Designing a minibinder against a halobacterial UspA domain protein

The site on this UspA domain protein from Halobacteria posed a problem of mixed chemistry. It combined a strand edge, whose backbone needs hydrogen-bond partners, with greasy helical surfaces and a loop bearing an acidic side chain. A 65-residue minibinder had to accommodate all three. Every complex described here was a computed model, and every binding outcome a prediction drawn from those models, with nothing measured.

The target sequence was: MAVLAAVSGNKSPDDVVTVANNLAKAHGEELLVLHAISEESFEQRAESTDDYFRDDAVHDAKQVAQRIVKETLGNTDGVRLLGRIGTPASAILDTIEERNPTYIVIGSRKRTPVGKALLGSTTQSVMLHTDVPVVAVPEEE

The starting binder was: QRFSLDLKSSLMPLDDVNGIVVVNFPVAPGIVIYFQLNEDSEEERRKEIERFAKRAERVYRAILQ

Computed backbone of the complex, before any changes:
Amino acid sequence: MAVLAAVSGNKSPDDVVTVANNLAKAHGEELLVLHAISEESFEQRAESTDDYFRDDAVHDAKQVAQRIVKETLGNTDGVRLLGRIGTPASAILDTIEERNPTYIVIGSRKRTPVGKALLGSTTQSVMLHTDVPVVAVPEEE
Amino acid sequence: QRFSLDLKSSLMPLDDVNGIVVVNFPVAPGIVIYFQLNEDSEEERRKEIERFAKRAERVYRAILQ
Repeated sequence: MAVLAAVSGNKSPDDVVTVANNLAKAHGEELLVLHAISEESFEQRAESTDDYFRDDAVHDAKQVAQRIVKETLGNTDGVRLLGRIGTPASAILDTIEERNPTYIVIGSRKRTPVGKALLGSTTQSVMLHTDVPVVAVPEEE
Repeated sequence: QRFSLDLKSSLMPLDDVNGIVVVNFPVAPGIVIYFQLNEDSEEERRKEIERFAKRAERVYRAILQ
């Protein structure tokens, strides 16, 4: 059983990883950390680099996850690093289907000052398609 | 006292066509946990919300570690 953290790659250290690690330890579960490269980003790399294939993009996404975990936690010991091509939501949902996590931890914007909850598009898309609890962690803007 | 756990749930419809509703619980400054509420009856929804509140409290304690 596992806790899944999805990292945007735009922030390091990343509190998403910190929160997910604390949850995983408290529940005695594995920590999975996922980063996704968009199809557009893959296409741009494939145009600029000879012999750049989807497996290379998956590897590169996994390396982004590795860097963020190392910079956040100090090491990658006991952490499973995952890379995918797709939107953040599709990558999360595919990982849920394959790994069956007990919690999803993702970054989100802070709530608006008008007092209404404002879900990011990734959070909303994930919640529409799974009943796995989602922990939303604020990101600096 | 800098932060207190507010276990009062908030219902938020996500999809009127499929009737998807989420319950949210703040568990730390700026951190919220969301549960999908799938029960049809009011009584079963209340029971499910109570179970979610207990899980939210465990998440709150885990984050404080």

The binder's third strand paired with the target's edge, Val32 and Tyr34 making backbone hydrogen bonds to target Ala136 and Val134. Its first two strands covered target Leu119, Met127 and Leu128, and its helix lay against target Val19, Leu23 and Tyr103. Changed residues below are always the binder's, and each design was built on and compared with the best so far, called the parent.

Changing Ile20 to Met and Asn38 to Gln gave a comparable predicted binder, and the parent stayed. In the second strand, Met20 reached target Met127 as well as Leu128. Loop residue 38 still only grazed target Asp131, while binder Gln36 lost its packing there. The extra hydrophobic reach brought no evident net gain.

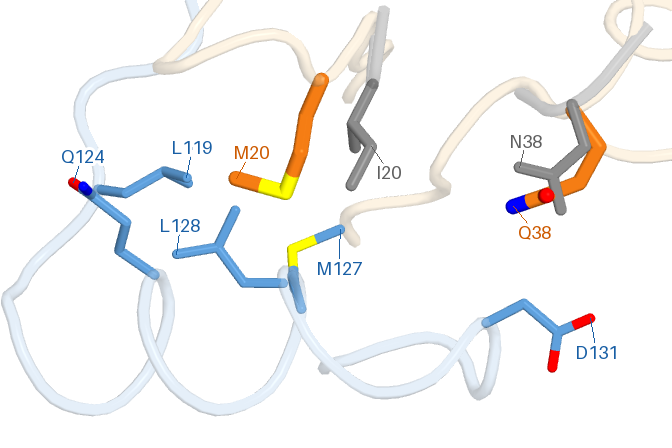
Ile20 to Met and Asn38 to Gln near target Met127, Leu128 and Asp131, with old side chains gray, new ones orange and target residues blue. Here and below, any dashes link polar atoms that lie close in one sampled model; the text follows the consensus of the predictions, so the two can differ.

Met12 to Leu, Ile33 to Leu, Tyr34 to Trp and Arg55 to Met together made a poorer predicted binder. Trp34 kept the strand pairing and target Met127 but let go of Leu119 and Ala136, and residue 12 moved from target Leu119 to Val114. Leu33 kept its partners, and Met55 settled against target Tyr103. Uncovering the target's hydrophobic Leu119 may have been the cost.

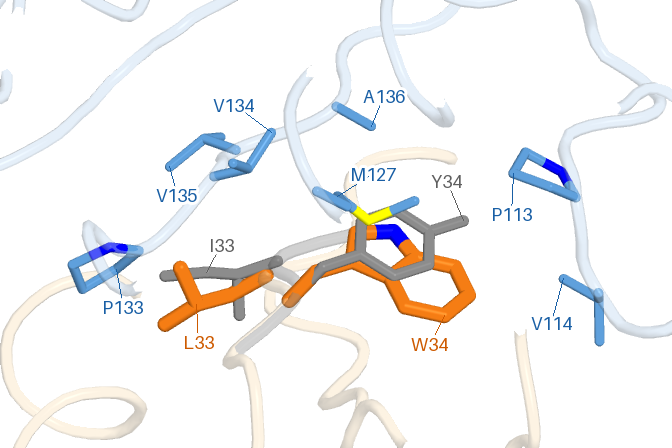
Tyr34 to Trp and Ile33 to Leu, with target Met127 and Pro133 through Ala136.

With Ile20 to Leu, Asn24 to Asp, Gly30 to Arg and Val59 to Leu, the design was a poorer predicted binder. Asp24 formed a salt bridge with target Arg111, but loop residue Arg30 brought a positive charge beside that same arginine. Leu20 shifted to target Leu119 and Met127, Leu59 kept its partners, and binder Ile33 lost target Tyr103 and Pro133. Repulsion and lost packing plausibly outweighed the new ion pair.

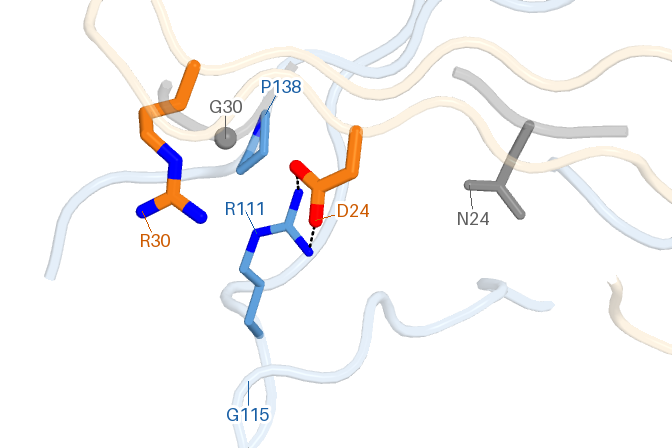
Gly30 to Arg and Asn24 to Asp around target Arg111.

Phe35 to Ile with Gln65 to Leu produced a far poorer predicted binder. Ile35 still touched target Pro133, and the terminal residue made no lasting contact in either form, so the contacts explained little. An aromatic ring may have fitted the proline better, or supported the binder's own fold.

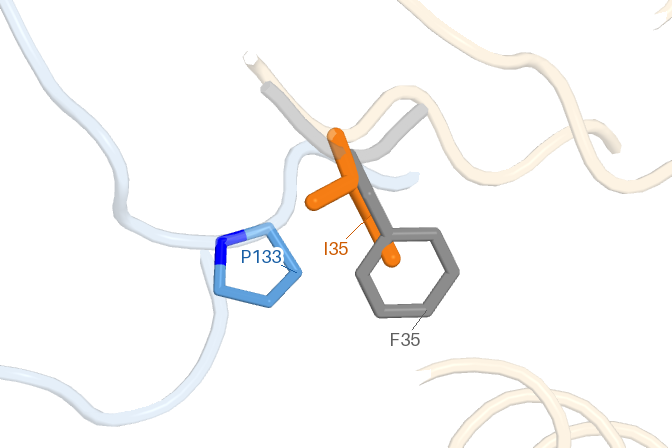
Phe35 to Ile beside target Pro133.

A design combining Met12 to Ile, Val32 to Asn, Arg45 to Ile and Ile63 to Val was a much poorer predicted binder. Residue 12 came away from target Leu119, and the shorter Val63 in the helix only brushed target Val19. Asn32 preserved the backbone bond, and residue 45 remained outside the interface. Loosening two separate hydrophobic contacts could account for the decline.

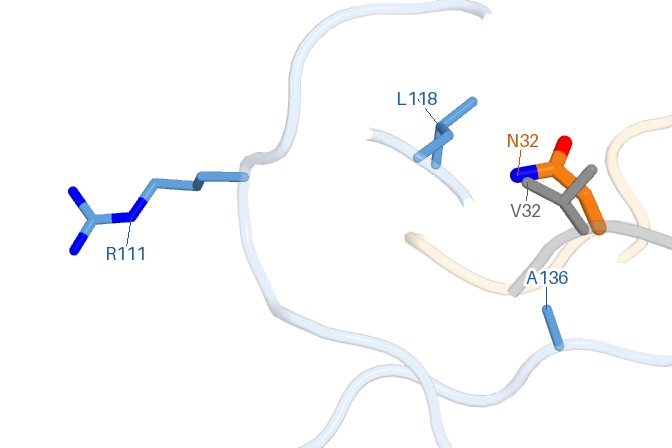
Val32 to Asn, with target Arg111, Leu118 and Ala136.

Met12 to Ile and Gln36 to Arg yielded a better predicted binder, which became the parent. Gln36 had hydrogen-bonded to the backbone of target Met127 and Thr130, whereas Arg36 bonded to that of Met127 and Leu128. Arginine suits the end of a helix, where exposed carbonyls can accept its hydrogen bonds, and the acidic target Asp131 lay nearby. This time Ile12 held target Leu119, which binder Leu14 also reached. The two changes shared the credit.

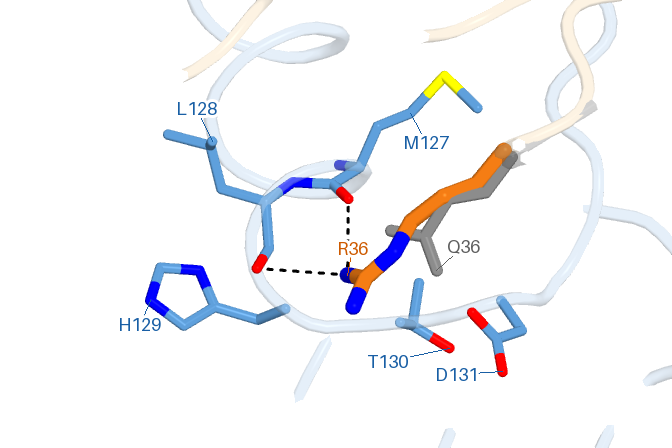
Gln36 to Arg beside target Met127 through Asp131.

Pro26 to Ala, Val32 to Asn, Tyr34 to Arg and Arg55 to Thr gave a better predicted binder, and all four were carried forward. Arg34 gave up the tyrosine's contacts with target Thr123 and Ala136, but kept Leu119, Met127 and the strand pairing, and added a hydrogen bond to the backbone of target Leu118. Its long side chain apparently provided both a greasy stem and a polar tip. Thr55 packed against target Tyr103, which Arg55 had only skimmed. Asn32 kept its backbone bond, and Ala26 stayed clear of the target.

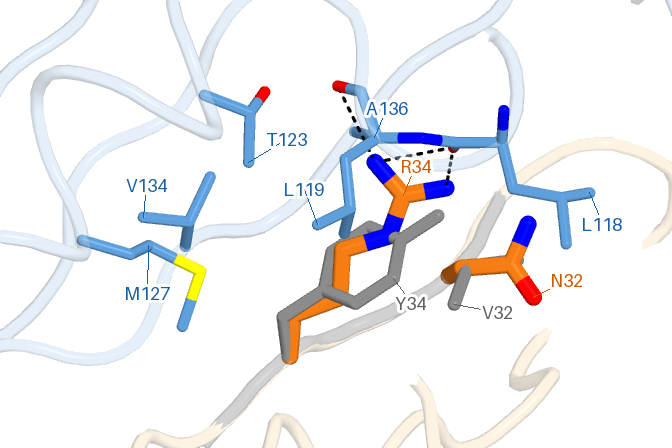
Tyr34 to Arg and Val32 to Asn, with target Leu118, Leu119, Met127 and Ala136.

Changing Leu14 to Met and Ala62 to Thr left a poorer predicted binder. In the first strand, Met14 traded target Gln124 for Leu119, while Thr62 in the helix added target Asn22 and Ala26 to its contact with Leu23. Broader contact did not help, and the contacts offered no clear reason why.

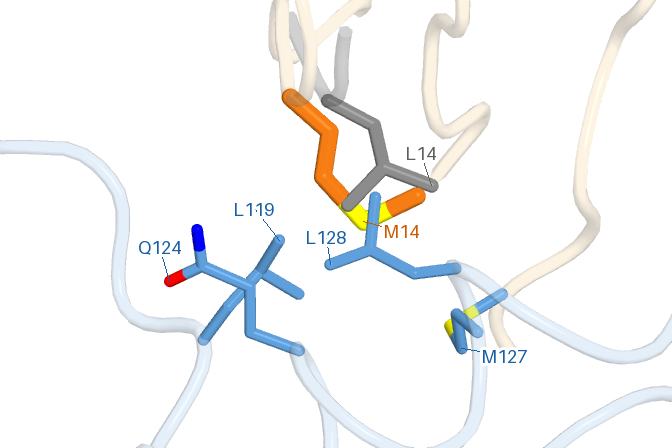
Leu14 to Met among target Leu119, Gln124, Met127 and Leu128.

Asp15 to Val with Val59 to Arg made a far poorer predicted binder, with no reliable binding pose. Asp15 had been peripheral, but Val59 had nestled against target Leu23 and Tyr103. Forcing a long, charged side chain into that hydrophobic spot was the likelier problem.

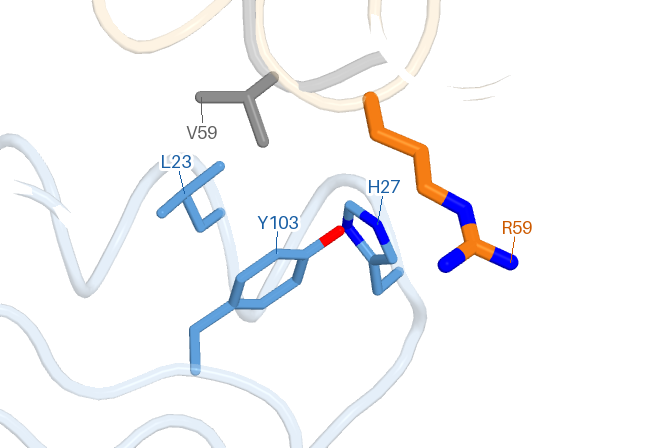
Val59 to Arg, laid onto the parent's pose, with target Leu23, His27 and Tyr103.

A design with Ile12 to Gln, Asn24 to Leu, Arg34 to Phe and Arg58 to Glu was a poorer predicted binder. The polar Gln12 left target Leu118 and Leu119. Phe34 packed well but could not donate the arginine's hydrogen bond to target Leu118, and Glu58 lost the bond to target His27. Residue 24 stayed out of contact. Any of these losses could have contributed.

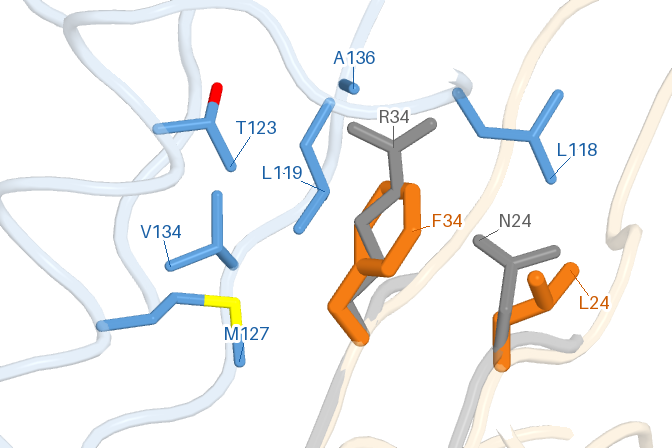
Arg34 to Phe and Asn24 to Leu, with target Leu118, Leu119, Met127 and Ala136.

Ile33 to Trp and Arg36 to Tyr resulted in a much poorer predicted binder that could not be placed with confidence. Ile33 had fitted among target Tyr103, Pro133 and Val135, where tryptophan was probably too bulky. Tyrosine also could not replace the salt bridge that the parent's Arg36 made with target Asp131.

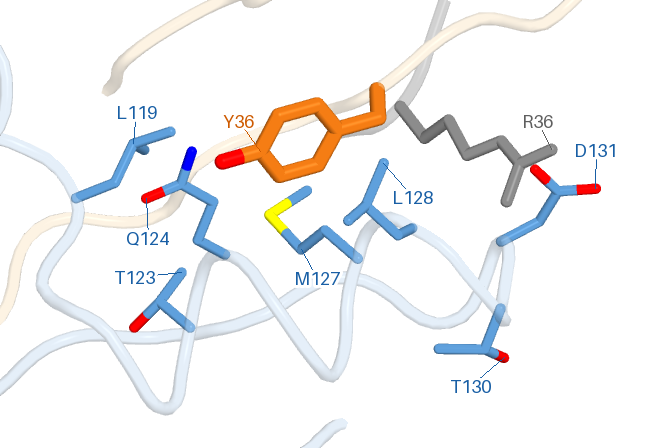
Arg36 to Tyr, laid onto the parent's pose, near target Met127, Leu128 and Asp131.

The pairing of Phe35 to Leu and Ala62 to Lys was a far poorer predicted binder, and its pose was uncertain. It removed the ring from target Pro133 and put a long, charged side chain where a methyl group had met target Leu23. Either might have disrupted the fit.

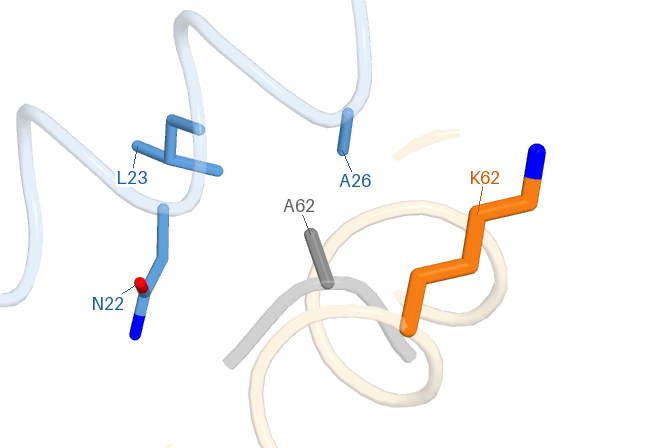
Ala62 to Lys, laid onto the parent's pose, facing target Asn22, Leu23 and Ala26.

Ile33 to Leu, Arg34 to Phe, Arg36 to Glu and Arg58 to Gly added up to a far poorer predicted binder. The arginines' side-chain hydrogen bonds to target Leu118, Met127, Leu128 and His27 disappeared, and Glu36 placed an acid against target Asp131 in place of the salt bridge. Leu33 also sat loosely. Phe34 touched more of the target, but that apparently could not compensate.

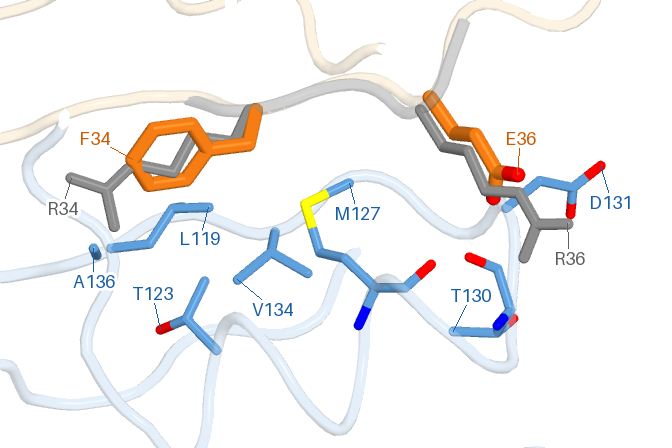
Arg34 to Phe and Arg36 to Glu, with target Leu119, Met127 and Asp131.

Changing Leu14 to Ile, Pro29 to Val, Arg36 to Glu and Val59 to Met gave a much poorer predicted binder with no dependable pose. Reversing the charge beside target Asp131 was again a suspect. However, residues 14 and 59 had both been packed against the target, and losing Pro29 may have altered the binder's loop.

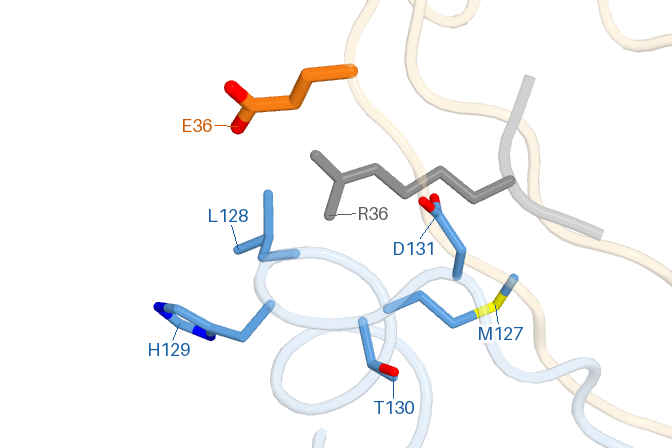
Arg36 to Glu, laid onto the parent's pose, beside target Met127 through Asp131.

With Ile31 to Leu and Ala62 to Thr, the design was about as good a predicted binder as the parent, which was retained. Leu31 closed onto target Val137 and Pro138, and Thr62 added target Ala26, but binder Ile33 lost its packing. Gains and losses seemed to cancel. Threonine thus appeared tolerable at 62, casting suspicion on Met14 in the earlier pairing.

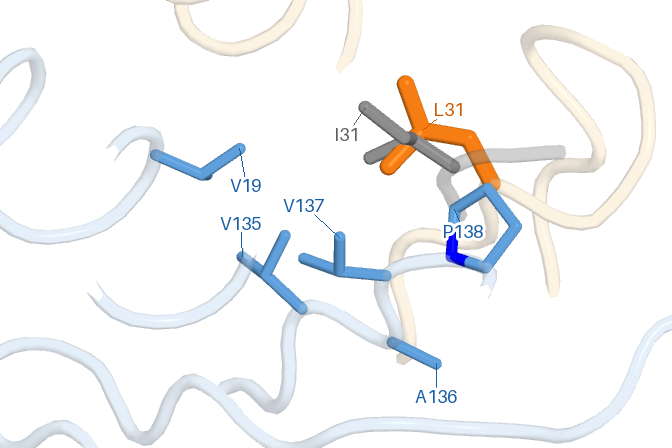
Ile31 to Leu, with target Val135 through Pro138 and Val19.

Val22 to Leu, Phe35 to Leu, Arg36 to Pro and Ala62 to Gln made a far poorer predicted binder, for which no convincing pose emerged. Proline had neither the reach nor the donors of Arg36, and could have distorted the strand's end. The design also lost the ring on target Pro133 and enlarged side chains facing target Leu119, Met127 and Leu23, so no single cause stood out.

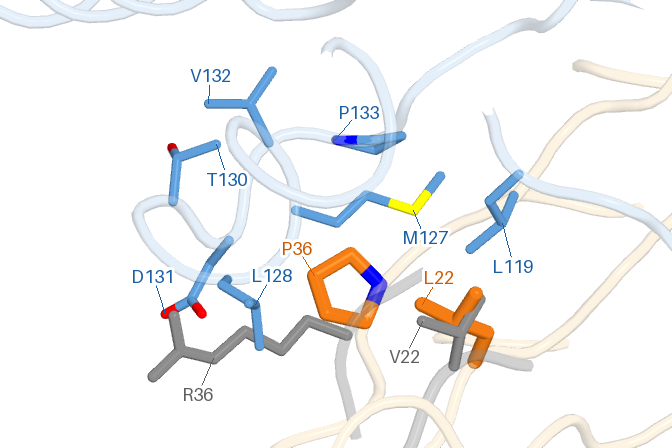
Arg36 to Pro and Val22 to Leu, with target Leu119, Met127, Leu128 and Asp131.

Ile12 to Met, Asn18 to Asp, Arg34 to Tyr and Arg36 to Gln produced a poorer predicted binder. Apart from Asp18, which lay off the interface, these restored starting residues. Met12 and Tyr34 both lost target Leu118, while Gln36 kept a bond to the backbone of target Met127 but lost Leu128 and the salt bridge. This supported the value of Ile12, Arg34 and Arg36 as a group.

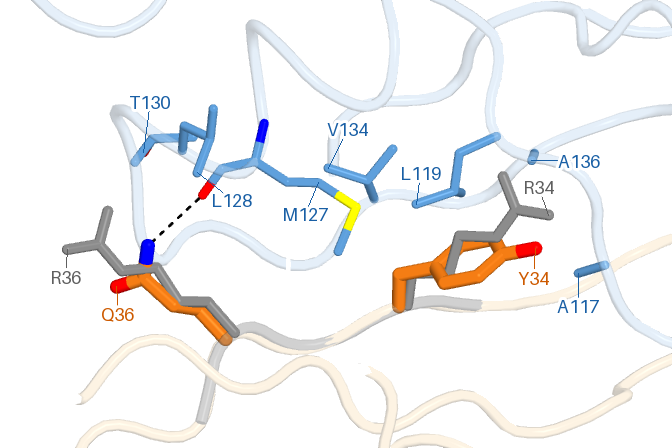
Arg34 to Tyr and Arg36 to Gln, with target Leu119, Met127, Leu128 and Val134.

The best design overall carried Met12 to Ile, Pro26 to Ala, Val32 to Asn, Tyr34 to Arg, Gln36 to Arg and Arg55 to Thr. It was a better predicted binder than the start, with a confidently modeled interface.

Its sequence was: QRFSLDLKSSLIPLDDVNGIVVVNFAVAPGINIRFRLNEDSEEERRKEIERFAKTAERVYRAILQ

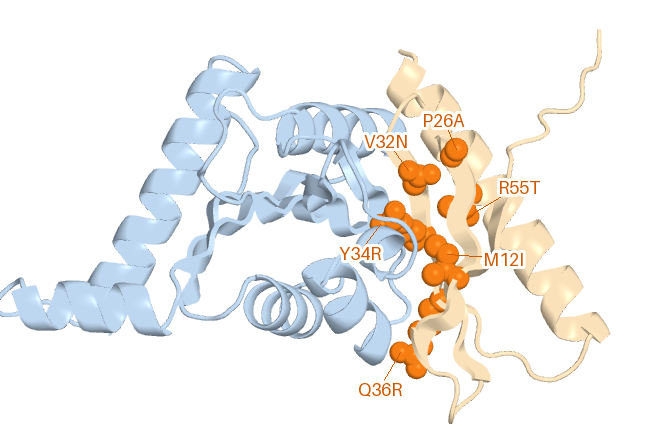
The whole final complex, with the target pale blue, the binder pale orange and side chains that differ from the start as orange spheres.

The predictions favored a binder strand paired through residues 32 and 34 with target Ala136 and Val134, carrying Ile33 and an aromatic Phe35 over target Pro133. They favored arginine at 34 and 36, packing against the target while bonding to its backbone at Leu118, Met127 and Leu128, with Arg36 also meeting Asp131. Aliphatic binder residues at 12, 14 and 22 covered the target's leucine and methionine patch. On the binder helix, the preferred set was compact side chains at 55, 59 and 62 against target Tyr103 and Leu23, Ile63 against Val19, and Arg58 bonding to His27.

Because changes came in groups, these preferences remained inferences. The predictions argued against replacing Phe35 with an aliphatic residue, putting an acid at 36, adding bulk at 33, placing long or charged side chains at 59 or 62, and trading the arginines' hydrogen bonds for hydrophobic contact alone.